The target is a galectin-3-like protein from Engraulis encrasicolus, possibly a single domain of it.

Target sequence: MGQTINLTAMTPLTPDQTLEVSGIIPAKAKYITLGLGKNMNDLAFYMEVRFEKNELVFNTREDCNWGKEIVKANPFVEGGRFEVRVDYTEHNFVAIINGKETTIPNKKKIYKTEMVLLNCDLILQGFNVKPTH

Starting nanobody, numbered sequentially along the chain: QVQLQESGGGLVQAGGSLRLSCAASGNISSILVTGWYRQAPGKEREFVASIYIDDNTNYADSVKGRFTISRDNAKNTVYLQMNSLKPEDTAVYYCAVAFTLLVYTEEDYDYWGQGTQVTVSS

The two are predicted to dock like this:
């Protein structure tokens, strides 16, 4: 059960697109991370599941400086499903997990993200980029 | 589990160069950040440089232009090339890896090496 999957892709996302990621969380998972930006020092959207701390964290990074964390209870369980939708709009990144939304303002007005980071102990089942409805 | 092995330390005269290596083994596929830290006697451990899986780098102001961090993915090894060494660069150098990008302090790194001594004589 489970593979460790580390993806760093130069897959541009632009406003009015949605990223969907799904898979199965193995036992003893530590982190699931999802980032959108120019590079690791400039992330317009960063999401991290911390299983040991039982937290879901959102942040942004500008010129190597992290912004203010948004910390929520971890909605994921080991051995369960991972499903995340991120709607990328001109003004916001909106993460949607189990119908609950977390909004990260797109303050730098990035017209495309040049990097998608997915680093996780996840059995990946879906990774889709599509128009936002 | 990740194991880290530093090497390349030693005694060098001011103005000289050394290259440190950090070889990683074990469950290395989840590493997002590799960093170098140093600790001089009687001082707190301080950040030196870091490299991310996309090869983006970050440096402490005190080493910019003199030190270069790089990675050889085939050998799972991160290097710290240290040029124009000064006596104040004398310290034990540690490498560390993190499985998170949310690294604010040294406490956020998941695994550490045992350190290698660098001594710069005047």
């Amino acid at each position: 059960m489970g593979q460790t999957i580390n993806l760093t892709a130069m897959t541009p996302l632009t406003p009015d697109q949605t990223l969907e990621v799904s898979g199965i969380i193995p036992a003893k998972a530590k982190y699931i991370t999802l980032g959108l930006g120019k590079n690791m020092n400039d992330l317009a959207f960063y999401m991290e599941v911390r299983f040991e701390k039982n937290e879901l964290v959102f942040n942004t990074r500008e010129d190597c400086n992290w912004g203010k964390e948004i910390v929520k209870a971890n909605p994921f369980v080991e051995g369960g499903r991972f499903e995340v939708r991120v709607d990328y709009t001109e003004h916001n990144f909106v993460a949607i997990i189990n119908g609950k939304e977390t909004t990260i303002p797109n303050k730098k007005k990035i017209y495309k993200t040049e990097m998608v980071l997915l680093n996780c102990d996840l059995i990946l089942q879906g990774f889709n980029v599509k128009p936002t409805h | 589990q990740v194991q880290l092995q530093e090497s390349g330390g030693g005694l060098v005269q001011a103005g000289g160069s050394l290259r440190l290596s950090c070889a990683a083994s074990g469950n290395i596929s989840s590493i997002l950040v590799t960093g170098w830290y140093r600790q001089a006697p009687g001082k707190e451990r301080e950040f030196v440089a870091s490299i991310y899986i996309d090869d983006n780098t970050n440096y402490a102001d005190s080493v910019k232009g003199r030190f270069t961090i790089s990675r050889d993915n085939a050998k799972n090894t991160v290097y710290l090339q240290m040029n124009s060494l000064k006596p104040e660069d004398t310290a034990v150098y540690y490498c560390a890896v993190a499985f998170t990008l949310l690294v604010y302090t040294e406490e956020d790194y998941d695994y550490w090496g045992q350190g290698t001594q660098v001594t710069v004589s005047s």

All structures and outcomes here come from computational predictions of the binding interface, not from measurements.

## Design 1: positions 101 and 104

Phenylalanine in place of Leu101 and glycine in place of Tyr104, both in the binder's CDR3, ranked far worse than the parent, the starting nanobody. Leu101 had packed against target Met40, Tyr46, Trp66 and Leu117, while Tyr104 had lain against Trp66 and Glu69 and hydrogen-bonded to Asn59 and Glu69. No reliable binding pose emerged, so the new contacts were unknown.

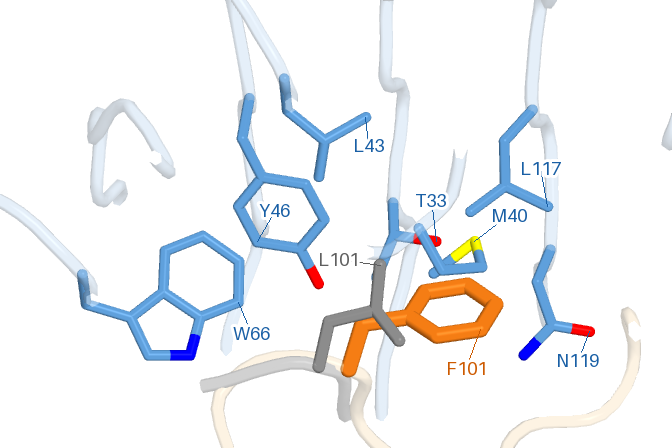
Phenylalanine in place of Leu101 near target Met40, Tyr46, Trp66 and Leu117, with the old side chain gray, the new one orange and target residues blue. Each close-up shows one of several predicted models, with close polar atoms joined by dashes; the text goes by what most predictions agree on, which may be fewer bonds.

## Design 2: position 101

On its own, phenylalanine in place of Leu101 ranked worse. The ring packed against the same target residues, but its backbone kept only the hydrogen bond to Trp66, losing the one to Tyr46. Binder Ser30 also lost its backbone bond to target Asn119. The bulkier side chain may have shifted how the binder sat.

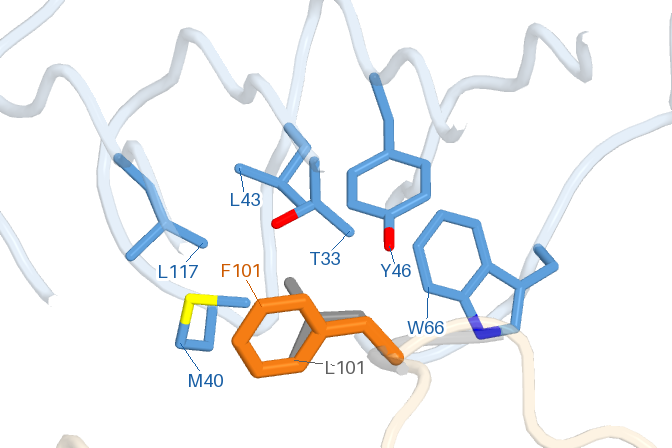
Phenylalanine in place of Leu101, with target Met40, Tyr46, Trp66 and Leu117.

## Design 3: positions 32 and 52

With asparagine in place of Leu32 in CDR1 and phenylalanine in place of Tyr52 in CDR2, the design came out far behind in the prediction. Leu32 had rested on target Asn119, and Tyr52 had packed on Met40 and hydrogen-bonded to Arg61. Phenylalanine lacks the hydroxyl for such a bond, but the complex was too uncertain to show which change mattered.

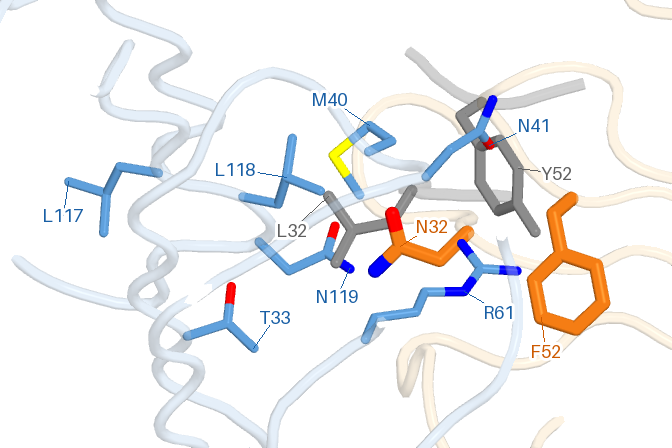
Asparagine in place of Leu32 and phenylalanine in place of Tyr52, with target Met40, Arg61 and Asn119.

## Design 4: positions 53, 99 and 110

Glutamine in place of Ile53 in CDR2, with tyrosine in place of Phe99 and arginine in place of Asp110 in CDR3, was expected to reduce affinity. The first two kept their packing on target Met40 and Tyr31, respectively. Where Asp110 had only grazed Tyr31, arginine formed a salt bridge with target Glu52 but approached the positive Lys30. Repulsion may have contributed, though no change was isolated.

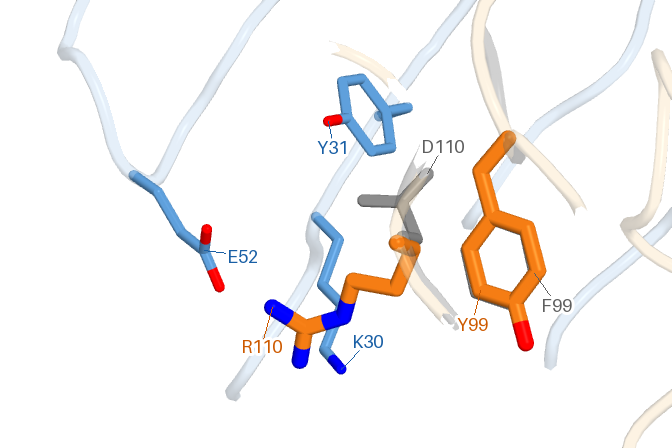
Tyrosine in place of Phe99 and arginine in place of Asp110, with target Lys30, Tyr31 and Glu52.

## Design 5: position 104

Asparagine in place of Tyr104 ranked worse. It made no lasting contact, giving up the packing and hydrogen bonds with target Asn59, Trp66 and Glu69, probably because it was too short to reach. New contacts from binder Leu102 to Asn59 and from Asp110 to Tyr31 did not compensate.

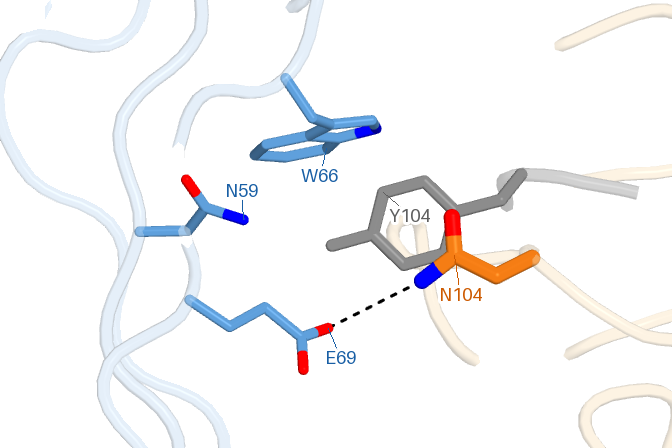
Asparagine in place of Tyr104, with target Asn59, Trp66 and Glu69.

## Design 6: position 30

Aspartate in place of Ser30 in CDR1 came out about level in the prediction. A backbone hydrogen bond to target Asn119 gave way to a bond with the backbone of Gly2, and the new negative charge sat near target Asp121. The parent was kept.

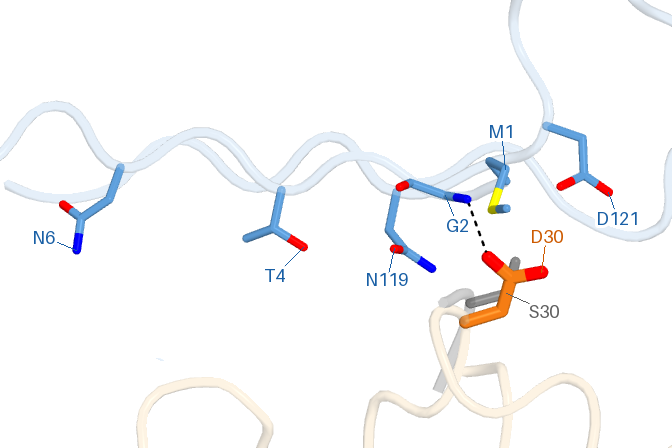
Aspartate in place of Ser30, with target Gly2, Asn119 and Asp121.

## Design 7: position 54

Leucine in place of Asp54 in CDR2 was expected to reduce affinity. It packed on target Thr8 and Met40 but could not replace the aspartate's hydrogen bond to the Met40 backbone. Binder Asn56 also lost its bond to target Asn41. Those polar links seemed to be worth more than the contacts gained.

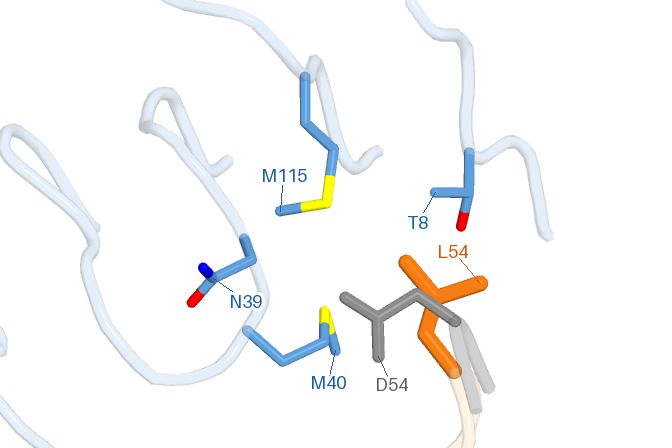
Leucine in place of Asp54, with target Thr8, Asn39 and Met40.

## Design 8: positions 30 and 53

Asparagine in place of Ser30 and serine in place of Ile53 ranked better, and the design became the parent. Asn30 kept the backbone bond to target Asn119, packed on Thr4 and Asn119, and hydrogen-bonded to the Cys120 backbone. Ser53 still lay against Met40. Elsewhere, binder Tyr52 gained packing on Asn41, and Asp110 a bond to Tyr31. A longer, neutral side chain at 30 plausibly helped, though the pair was only assessed together.

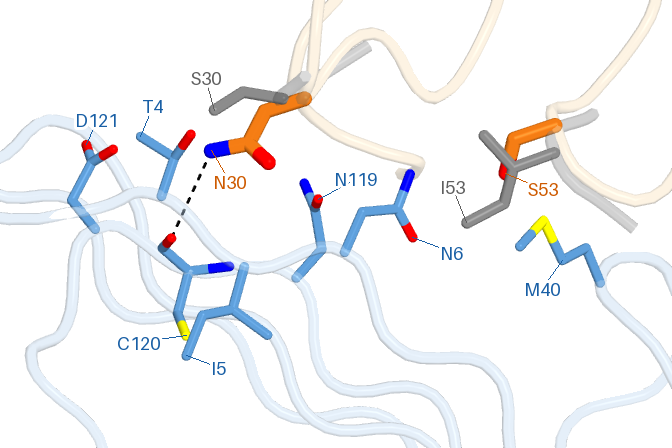
Asparagine in place of Ser30 and serine in place of Ile53, with target Thr4, Met40, Asn119 and Cys120.

## Design 9: positions 29, 56 and 106

Leucine in place of Ser29 in CDR1, serine in place of Asn56 in CDR2 and valine in place of Glu106 in CDR3 came out ahead in the prediction, and all were carried forward. Position 29 remained on the fringe near target Asn6, position 56 went from packing on Asn39 to brushing Asn39, Met40 and Asn41, and position 106 had no stable contact either way. The contacts did not explain the gain.

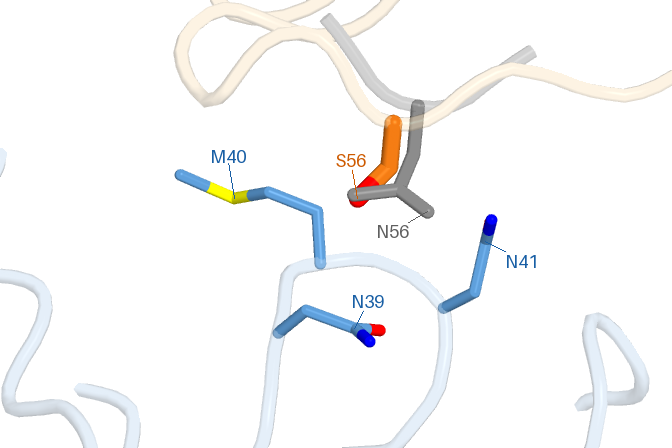
Serine in place of Asn56, with target Asn39, Met40 and Asn41.

## Design 10: positions 32 and 104

Lysine in place of Leu32 and isoleucine in place of Tyr104 were expected to reduce affinity sharply. Lys32 still packed on target Asn119. Ile104 kept only the Trp66 contact, having no side-chain group to bond with Asn59 or Glu69. Binder Asn30 also lost its backbone bond to Asn119, and Tyr52 its packing on Met40 and Asn41, suggesting a disturbance across all three loops.

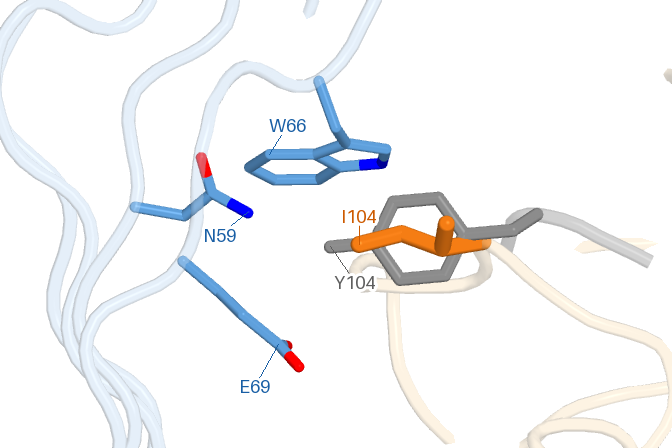
Isoleucine in place of Tyr104, with target Asn59, Trp66 and Glu69.

## Design 11: positions 29, 32 and 101

Tryptophan in place of Leu29, isoleucine in place of Leu32 and phenylalanine in place of Leu101 ranked far worse. The leucines had, respectively, skimmed target Asn6, packed on Asn119, and sat against Met40, Tyr46 and Trp66. The new binder could not be placed with confidence. Phe101 alone had been a smaller setback in an earlier parent, so the other changes may have added to it.

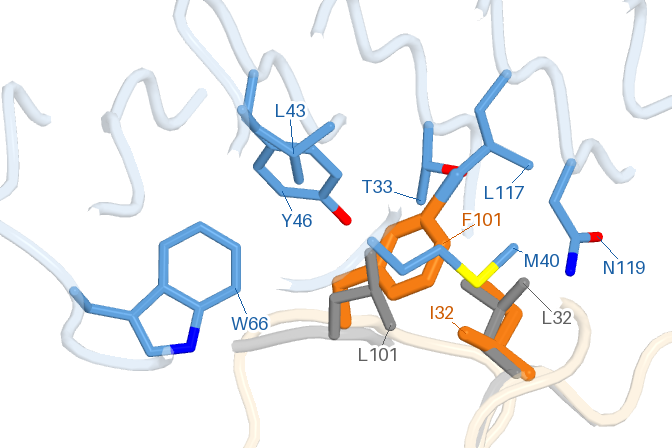
Isoleucine in place of Leu32 and phenylalanine in place of Leu101, with target Met40, Tyr46, Trp66 and Asn119.

## Design 12: positions 30 and 104

Serine in place of Asn30 and arginine in place of Tyr104 came out behind in the prediction. Ser30 hydrogen-bonded to target Thr4 but lost the packing on Thr4 and Asn119 and the backbone bond to Asn119. Arg104 lay against Trp66 and bonded to the Gly67 backbone, without the tyrosine's links to Asn59 and Glu69, despite the latter's opposite charge. Either loss could have been responsible.

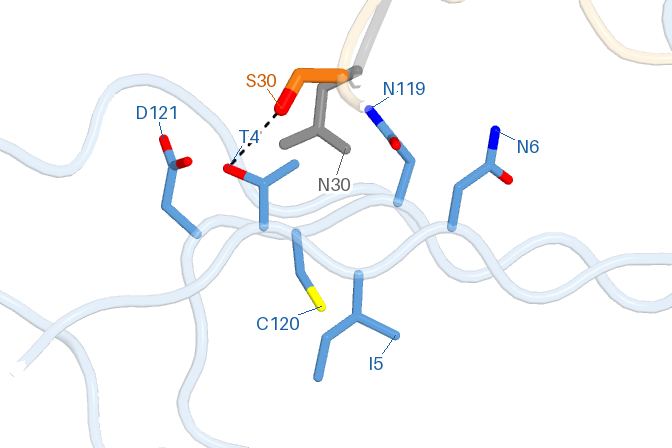
Serine in place of Asn30, with target Thr4, Asn119 and Cys120.

## Design 13: position 100

The design with leucine in place of Thr100 in CDR3 ranked worse. Leucine still packed on target Tyr31, but met Glu48 with a nonpolar surface where threonine had offered a hydrogen bond. Binder Leu102 gained a backbone bond to Glu48, while Leu101 lost its own to Trp66. A small hydroxyl side chain appeared to suit the carboxylate better.

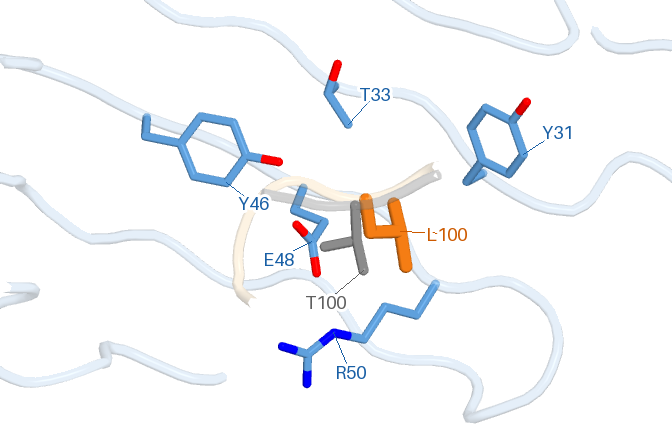
Leucine in place of Thr100, with target Tyr31 and Glu48.

## Design 14: positions 57 and 102

Isoleucine in place of Thr57 in CDR2 and glycine in place of Leu102 in CDR3 were expected to reduce affinity. Position 57 kept its backbone bond to target Asn41. Gly102 made backbone bonds to Tyr46 and Glu48 but gave up the leucine's packing on those residues, Val57 and Trp66. Amid other shifts, binder Thr100 lost its bond to Glu48, and Leu101 its bond to Trp66. Vacating this largely hydrophobic patch was the likelier cause.

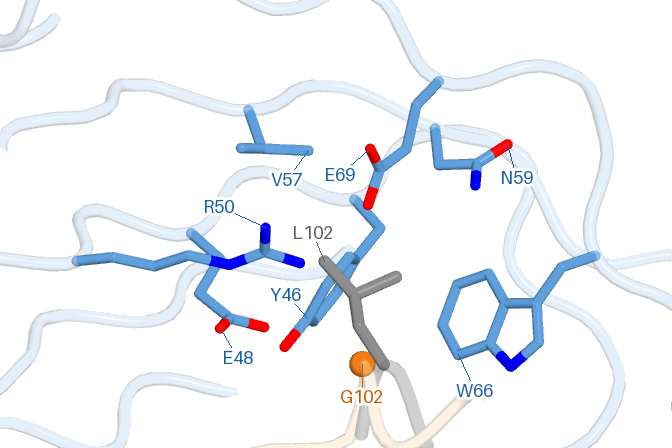
Glycine in place of Leu102, with target Tyr46, Glu48, Val57 and Trp66.

## Design 15: position 52

Histidine in place of Tyr52 was expected to enhance affinity and was kept. It retained the packing on target Met40 and the hydrogen bond to Arg61, while the contact with Asn41 disappeared. The smaller polar ring may have fitted more comfortably, but no new contact accounted for the gain.

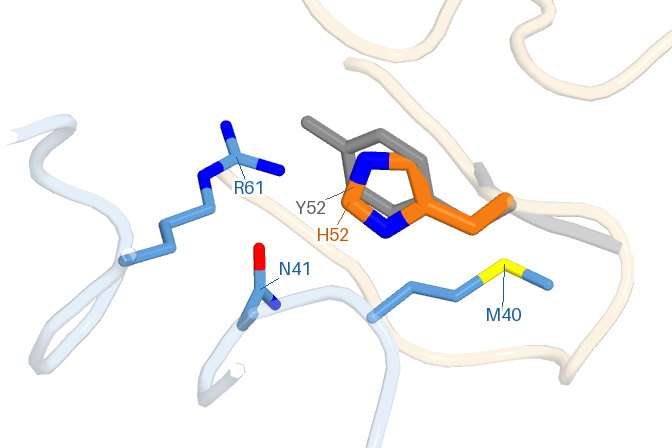
Histidine in place of Tyr52, with target Met40, Asn41 and Arg61.

## The final design and the target's preferences

Design 15 was the best overall and ranked far better than the start, with a confidently predicted interface. It carried Leu29, Asn30, His52, Ser53, Ser56 and Val106.

Final sequence: QVQLQESGGGLVQAGGSLRLSCAASGNILNILVTGWYRQAPGKEREFVASIHSDDSTNYADSVKGRFTISRDNAKNTVYLQMNSLKPEDTAVYYCAVAFTLLVYTVEDYDYWGQGTQVTVSS

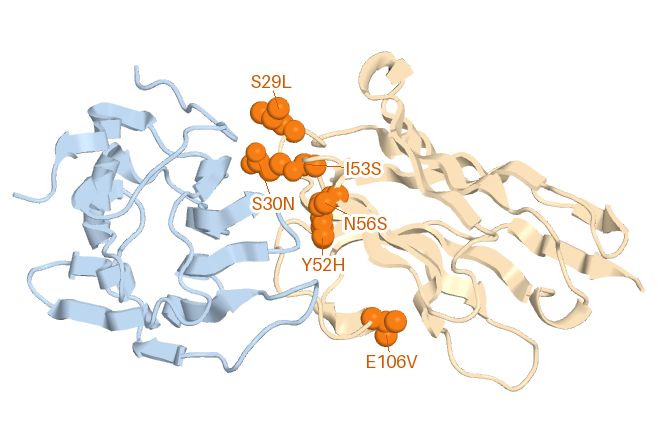
The final complex, with the target pale blue, the binder pale orange and side chains that differ from the start as orange spheres.

In CDR3, the predictions favored leucines at 101 and 102 against the target surface around Tyr46 and Trp66. Flanking them were Phe99 on target Tyr31, a small hydrogen-bonding side chain at 100 for Glu48, and a tyrosine at 104 that both packed on Trp66 and bonded to Asn59 and Glu69.

In CDR2, they favored a polar ring at 52, histidine over tyrosine, to contact target Met40 and Arg61, and aspartate at 54 to bond to the Met40 backbone. In CDR1, the best designs had a neutral amide at 30 and leucine at 32, both against target Asn119. Every design replacing Leu32 ranked far worse, though each also carried other changes.

The predictions argued against a bulky ring at 101, against removing the side chain at 102 (tried only in a pair), and against trading the hydrogen-bonding side chains at 54, 100 and 104 for ones that could not make the same bonds.